Student: The target is a HicA family toxin from a type II toxin-antitoxin system of Oxalobacteraceae. Its sequence is: MSLTRPIESHTMNKAAEKLYAAMSANPTNWRLLELKTIAKRHRLEWHMDGSHCVFKQDDGQLLSVPSHGVIKVHYVKEFVLFVKGV

The starting design is a 92-residue minibinder: DDDDDDIKEIFGDFKYEYKLETEWLKKNGREDLLEKLYKLFIKFLFKLIKAFKKFKGDKEELDEILILILARWRKEFAKNFGGDFFYDYNNQ

Predicted starting complex, target first:
């Protein structure tokens, strides 16, 4: 992991944040593992409910996404917003 | 223990996706591209192994780096082989 430039700031460009930025810029072709990786960095809990992974915010809001294959764009867009609201 | 499961999942996903991509190329009559795909797979396999062996940060940072490499593998496939149909095929 490395900083993108030398400035007076904390190390803010962890790999999960690079994933989040790429996902925000282009929500196509993502799988659940990337969503979980971003969620873990942002301290979101999740559990499996059948074929879906259910992410939970501190305020109790839930987002359910399919767990298999490439995640449809609308779920990825909702996940990006869900993480941003943290 | 949980980190071990994540690493196994990353490498498992990588191998499985290579298998699916290979099968898709064969199904679409593009056996001419199998060597190109193999070379790309080996390139990214080495990237994963190198990151795993040389990374000195904590486990969470390692997992994030491996998953980033995996994500870039998928995008490289889409760029060079028309992998957007994998996206459509798997999104139902």
């Amino acid at each position: 992991m490395s900083l993108t430039r030398p400035i007076e700031s904390h190390t803010m460009n962890k790999a999960a944040e690079k994933l989040y930025a790429a996902m925000s810029a282009n929500p196509t072709n993502w799988r659940l593992l990337e969503l979980k990786t971003i969620a873990k960095r942002h301290r979101l809990e999740w559990h499996m409910d059948g074929s879906h992974c259910v992410f939970k915010q501190d305020d109790g809001q839930l987002l359910s996404v399919p767990s298999h294959g490439v995640i449809k764009v609308h779920y990825v867009k909702e996940f990006v917003l869900f993480v941003k609201g943290v | 223990d949980d980190d071990d499961d994540d690493i196994k999942e990353i490498f498992g996903d990588f191998k499985y996706e290579y298998k699916l991509e290979t099968e898709w190329l064969k199904k679409n009559g593009r056996e001419d591209l199998l060597e190109k795909l193999y070379k790309l797979f080996i390139k990214f396999l080495f990237k994963l192994i190198k990151a795993f062996k040389k990374f000195k940060g904590d486990k969470e940072e390692l997992d994030e780096i491996l998953i980033l490499i995996l994500a870039r593998w998928r995008k490289e496939f889409a760029k060079n082989f028309g992998g957007d149909f994998f996206y459509d095929y798997n999104n139902q």

Where do they meet?

Tutor: All the structures and outcomes here are computed, and none has been tested experimentally. The target's site has a hydrophobic patch around A15, L19 and L33, bordered by charged residues, mostly positive, and a loop running through T28 to R31.

The binder's third helix covers much of it. Binder I67 and L68 lie on the patch, while binder E60 and E64 pair with target R41, and binder E61 with target K14. Binder R74 and K75 reach the loop, with R74 also forming a salt bridge to target E34. From the binder's first helix, E9 and I10 touch target L33, D3 pairs with target K40, and E17 with target R31.

Student: Each variant is compared with the incumbent, the best design so far. Is the binder change D3Y likely to harm binding?

Tutor: No, it is predicted to be about neutral. The aspartate's salt bridge to target K40 goes, and the tyrosine finds no lasting partner, which suggests that this bridge contributes little. The starting design remains the incumbent.

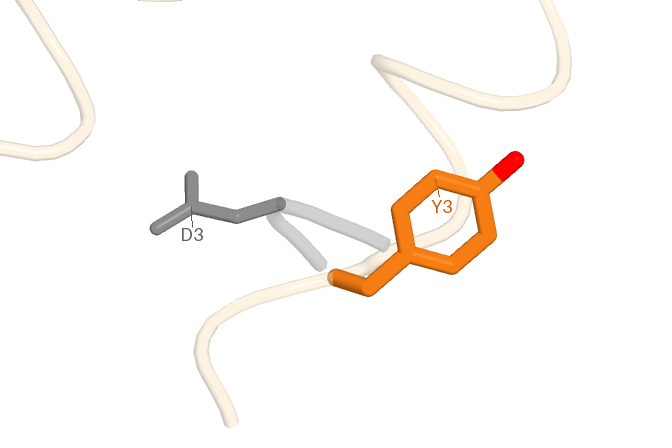
D3Y is shown with the old side chain gray and the new one orange; target residues, blue in these close-ups, are too distant to appear here. Throughout, dashed lines are the polar contacts of just the one model drawn; some don't hold up in repeat predictions, and the text doesn't count them.

Student: Does E17D improve binding, or is it a liability?

Tutor: It improves predicted binding and is carried forward. The glutamate rests against target R31 and pairs with its charge, whereas the shorter aspartate holds no steady contact. The pose shifts, and binder E64 and I67 lose touch with target A15 and E34, respectively. These losses don't explain the gain.

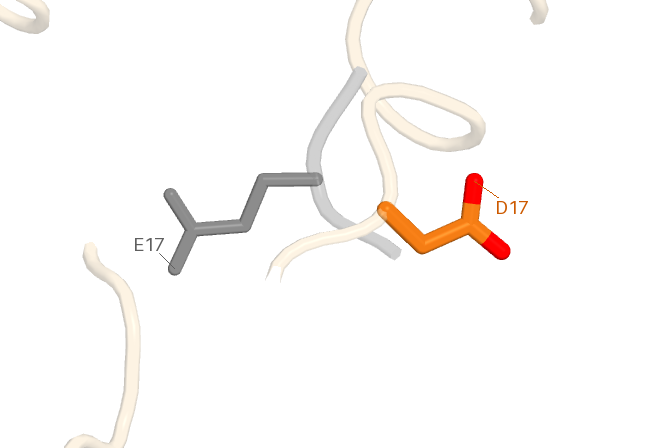
E17D is shown with no target residue near enough to draw.

Student: Does I67L disrupt the binder's association with the target?

Tutor: Yes, predicted association is severely disrupted. The isoleucine sits against target L33 and T37, and with leucine the binder has no reliable placement. Both are hydrophobic and equal in size, so the position of the branch probably matters for the fit.

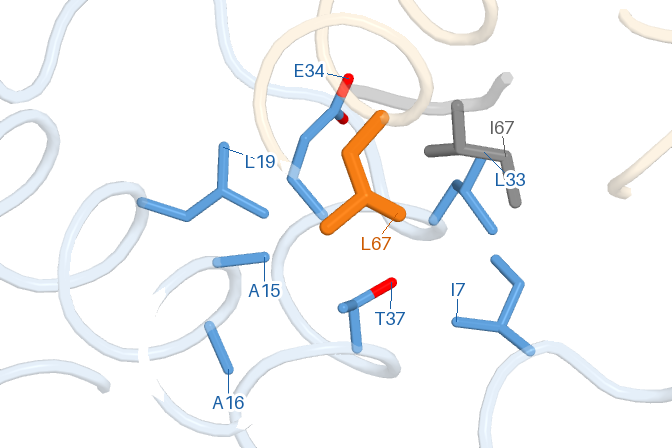
I67L is shown among target residues including L19, L33, E34 and T37.

Student: Is binding enhanced by the R72Y variant?

Tutor: No, it is predicted to be greatly diminished. Binder R72, on the third helix, lies near the like charge of target K18. Removing that repulsion sounds helpful, yet tyrosine leaves no convincing complex. Perhaps the rigid ring fits poorly here.

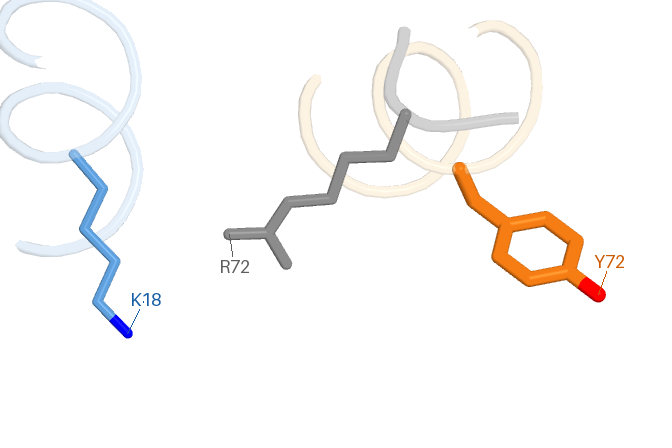
R72Y is shown beside target K18.

Student: Should I expect R72K to boost binding?

Tutor: No, expect a decline. Lysine keeps the charge but is no longer close to target K18, and the pose shifts. Since both replacements fare worse, arginine may offer something beyond charge, though the contacts don't reveal what.

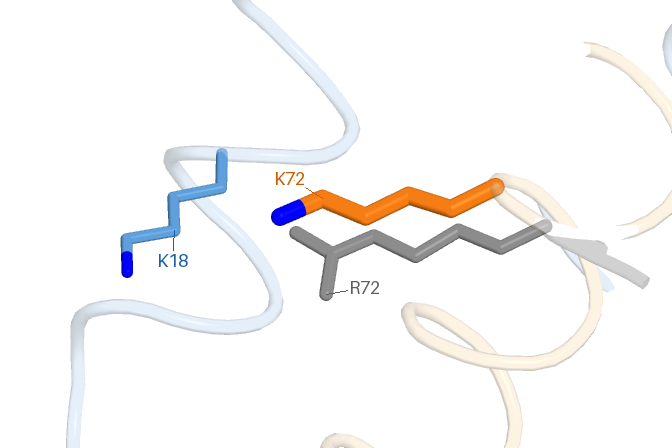
R72K is shown with target K18.

Student: Is R74E likely to be harmful to binding?

Tutor: Yes, it is predicted to be very harmful. Binder R74 hydrogen-bonds to the backbone of target N29, lies along target R31 despite their like charges, and pairs with target E34. Glutamate would put a negative charge near that acid, which may be why the binding mode becomes uncertain.

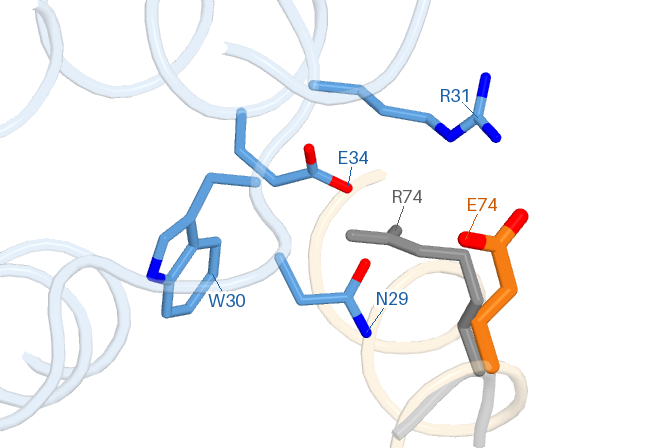
R74E is shown with target N29, W30, R31 and E34.

Student: Do R74T, K75Q and Y89L together improve binding, or are they a liability?

Tutor: They're a large predicted liability. In the incumbent, binder R74 and K75 both grip the target's loop, the lysine by bonding to the backbone of target T28 and N29 and leaning on target W30. Binder Y89 only grazes target L33. The variant has no dependable pose, plausibly from losing that grip, but the three effects can't be separated.

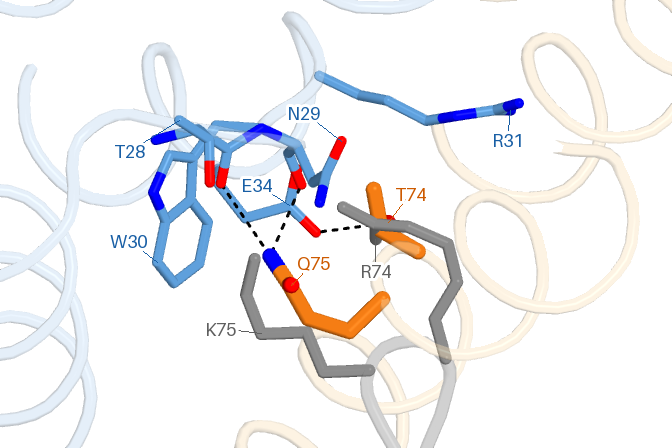
R74T and K75Q are shown with target T28, N29, W30, R31 and E34.

Student: Does Y87T disrupt association?

Tutor: Yes, modelled association is weaker. Neither tyrosine nor threonine keeps contact with the target from this spot late in the third helix, so the interface offers no explanation. The incumbent still carries only E17D.

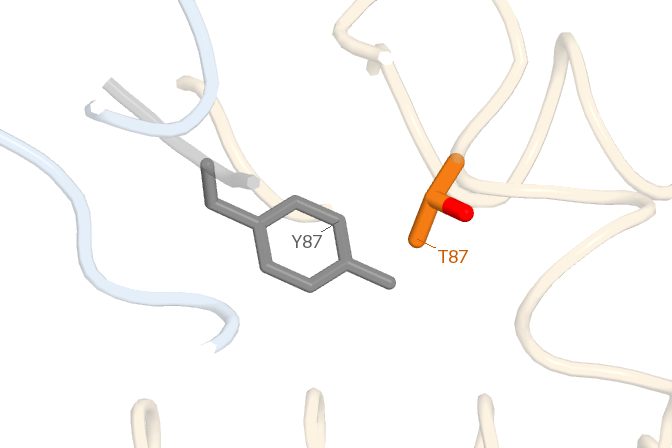
Y87T is shown with no target residue within drawing range.

Student: Is binding enhanced by the variant with I10A, D13N and E76A?

Tutor: Yes, predicted binding is enhanced, and all three join E17D in the incumbent. None of these positions has a steady target contact just beforehand. Afterward, binder A10 brushes target L33, binder N13 brushes target R31 and L33, and binder A76 stays clear. Binder D6 and E9 also settle against target L33, and binder D17 pairs with target R31. The first helix seems to sit more snugly, though no single change can take the credit.

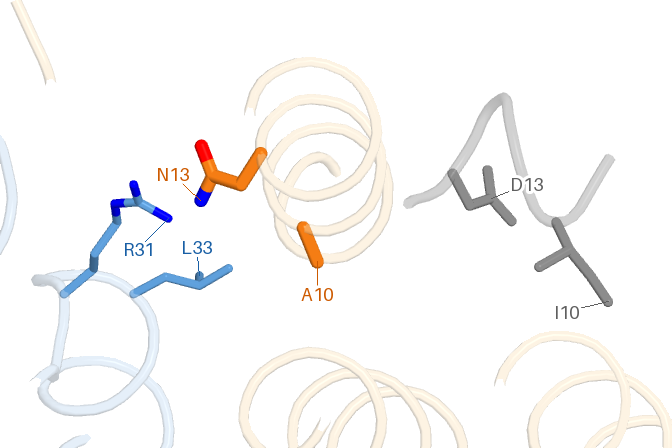
D13N and I10A are shown with target R31 and L33.

Student: Should I expect F86Y to boost binding?

Tutor: No, expect a steep decline. Binder F86, on the third helix, has no stable target contact, yet adding a hydroxyl leaves the binder's placement unresolved. The polar group might disturb local packing, but the contacts don't account for the result.

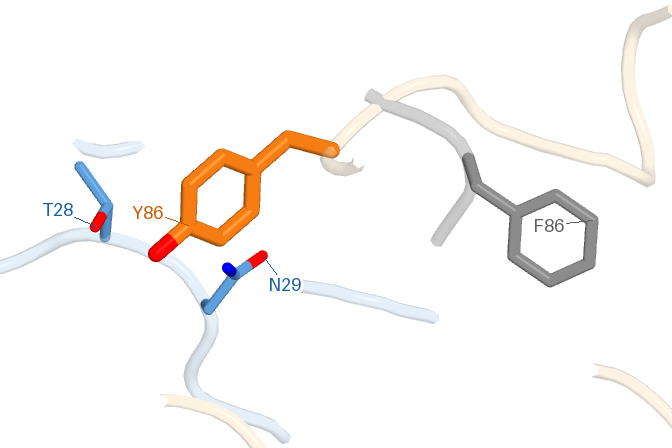
F86Y is shown with target T28 and N29.

Student: Is E23K likely to harm binding?

Tutor: Yes, the predicted harm is large. Neither residue engages the target from this first-helix position. Reversing the charge could weaken attraction to a largely positive site, though that is only a guess.

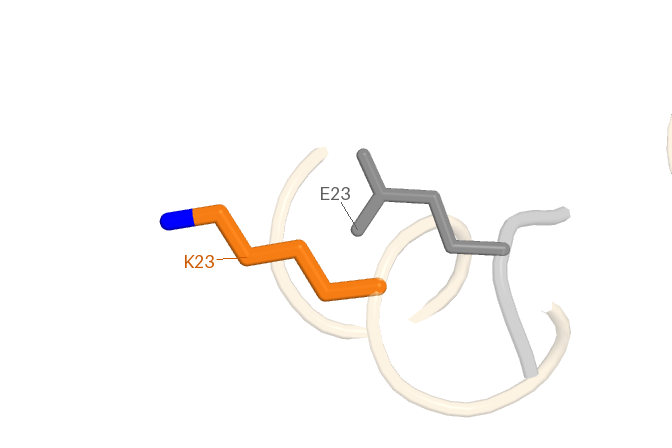
E23K is shown with no target residue close enough to include.

Student: Do D6W, E64I and N91Q improve binding, or are they a liability?

Tutor: They're a serious liability in the prediction, which gives no trustworthy pose. Beforehand, binder D6 rests on target L33, and binder N91, in the tail, skims target G69 and V70. Binder E64 lies against target A16 and T37 and pairs with target R41. Isoleucine can't form that salt bridge, and tryptophan may crowd its neighbors, but neither effect is isolated.

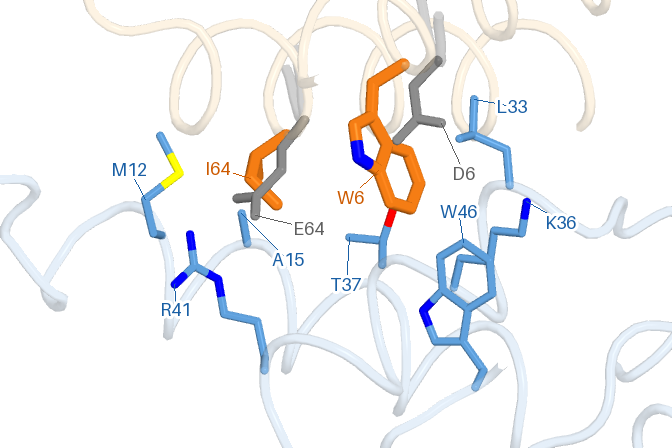
E64I and D6W are shown with target residues including A15, L33, K36, T37 and R41.

Student: Does I67L disrupt association when made on the current incumbent?

Tutor: Yes, the computed disruption is again severe. Binder I67 still contacts target L33 and T37, and leucine again leaves the docking uncertain. The same result in two backgrounds strengthens the inference that shape matters here.

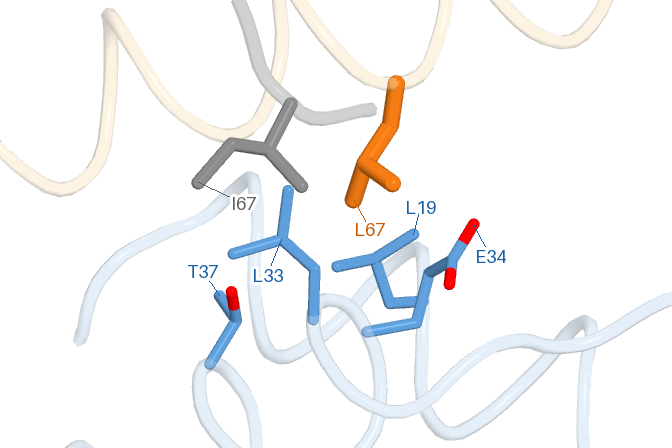
I67L is shown with target L19, L33, E34 and T37.

Student: Is binding enhanced by D3Y when made on the current incumbent?

Tutor: Yes, predicted binding is greatly enhanced, and this variant becomes the incumbent. The aspartate only just reaches target K40. The tyrosine nestles among target L33, K36, T37, K40 and W46 and hydrogen-bonds to T37. An aromatic ring suits that mix of hydrophobic side chains and lysine stems.

Binder D2 and D6 also gain salt bridges to target K36, and D2 bonds to target W46, while binder E9 leaves target L33 and binder D17 leaves target R31. Since D3Y is neutral in the starting design, the intervening changes probably position the first helix so that the ring can reach this surface.

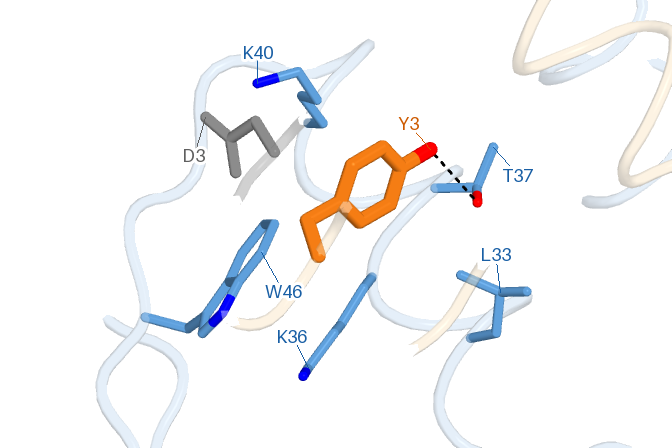
D3Y is shown with target L33, K36, T37, K40 and W46.

Student: Should I expect Y3E, A71G and R74A to boost binding?

Tutor: No, expect a sharp drop. These changes remove the ring of binder Y3, the methyl that binder A71 sets against target E34, and the arginine that reaches the target's loop. Glycine may also loosen the helix. No credible complex emerges, and any of the three could contribute.

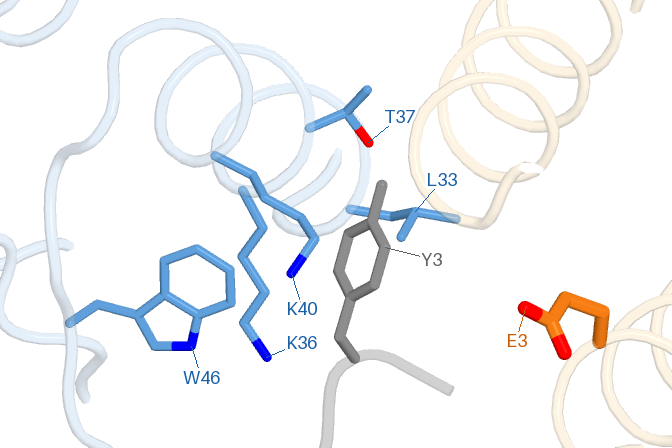
Y3E is shown with target L33, K36, T37, K40 and W46.

Student: Is R74K likely to be harmful?

Tutor: Yes, it is predicted to harm binding badly, leaving no settled pose. Positive charge alone appears insufficient. Arginine's broad, flat guanidinium group can bond to target N29 and pair with target E34 while lying against target R31, a combination that lysine's single amine probably can't reproduce.

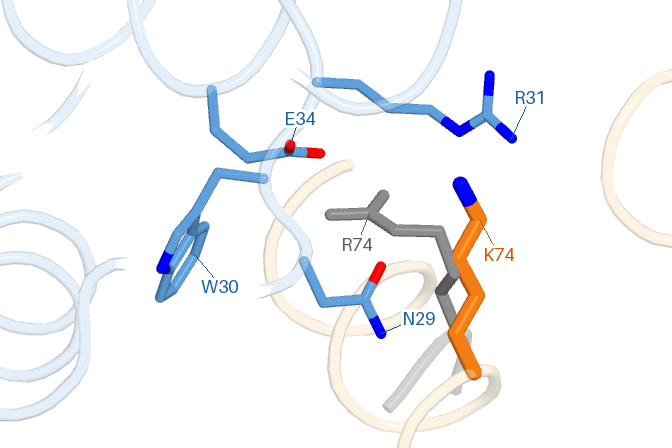
R74K is shown with target N29, W30, R31 and E34.

Student: Does Y3N improve binding, or is it a liability?

Tutor: It's a major predicted liability. Asparagine keeps none of the tyrosine's contacts. Binder D2 also loses target K36 and W46, and binder I7 loses target L33, suggesting that the ring anchors this whole end of the helix.

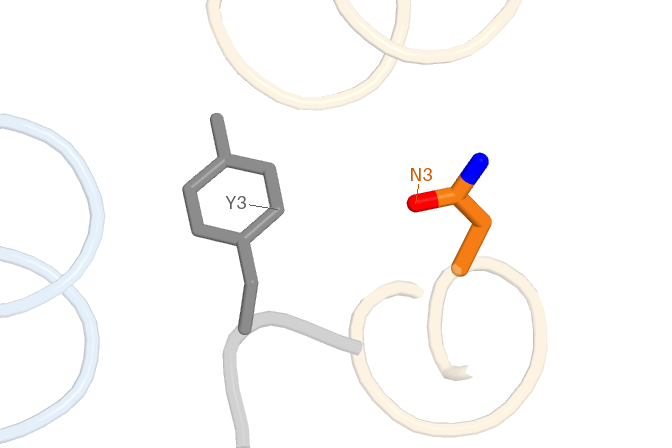
Y3N is shown with no target residue near enough to draw.

Student: Does R74Y disrupt association?

Tutor: Yes, modelled association is heavily disrupted, with no well-defined arrangement. Tyrosine offers a flat face that might lie on target R31, but it has no charge for target E34 and probably can't match arginine's bonds to target N29.

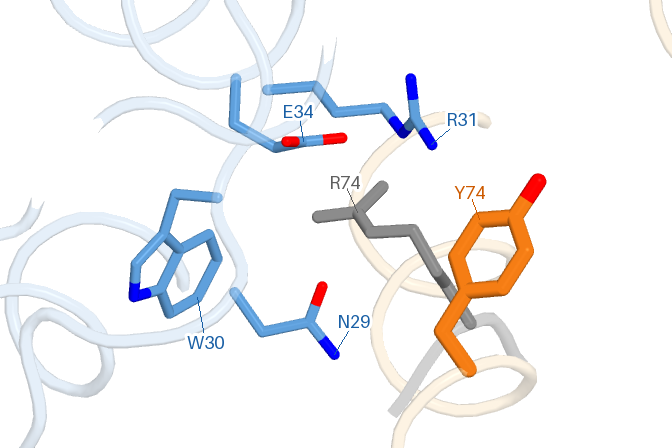
R74Y is shown with target N29, W30, R31 and E34.

Student: Is binding enhanced by the variant with I67V, R74A and N90E?

Tutor: No, predicted binding is much diminished, and the binder can't be placed with confidence. Valine trims the side chain facing target L33 and T37, alanine gives up the arginine's polar contacts, and binder N90 has no steady contact to lose. The single changes at binder R74 make that position a suspect, without clearing the others.

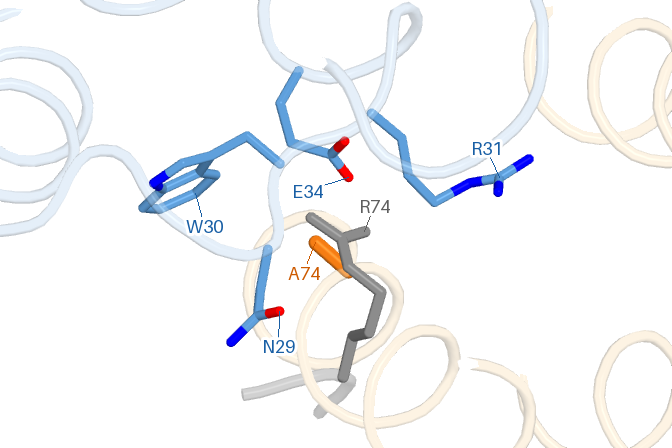
R74A is shown with target N29, W30, R31 and E34.

Student: Which design comes out best overall?

Tutor: The one carrying D3Y, I10A, D13N, E17D and E76A. It is predicted to bind far better than the start, and its interface is modelled with confidence. Its sequence is: DDYDDDIKEAFGNFKYDYKLETEWLKKNGREDLLEKLYKLFIKFLFKLIKAFKKFKGDKEELDEILILILARWRKAFAKNFGGDFFYDYNNQ

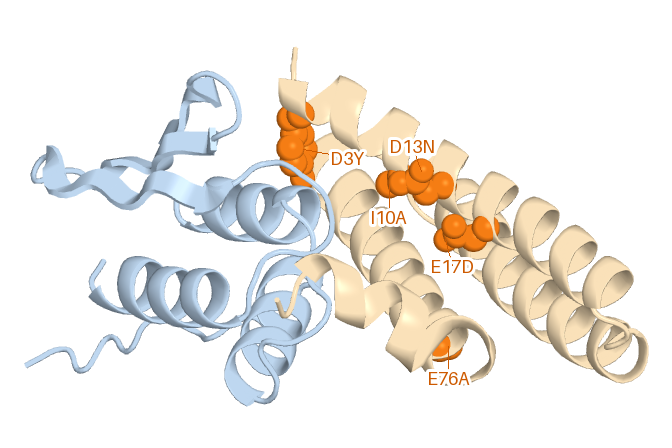
The whole final complex is shown with the target pale blue, the binder pale orange and the side chains that differ from the start as orange spheres.

Student: So what does this target want from a binder?

Tutor: The predictions favor three anchors on the binder. Position 3 wants a tyrosine against the target surface formed by L33, K36, T37, K40 and W46, provided the rest of the binder lets it reach. Position 67 wants isoleucine's shape against target L33 and T37. Position 74 wants arginine, linking target N29, R31 and E34.

Around these, the favored design keeps binder L68 on the hydrophobic patch and binder K75 on the target's loop. Acids meet the positive rim, with binder D2 and D6 at target K36, binder E61 at target K14 and binder E64 at target R41, though their individual worth isn't established.

The predictions argue against a small polar residue in place of the seated tyrosine, and against even conservative swaps such as I67L and R74K. They also favor keeping binder E23, R72, F86 and Y87, so a residue with no obvious favorable contact isn't necessarily free to change.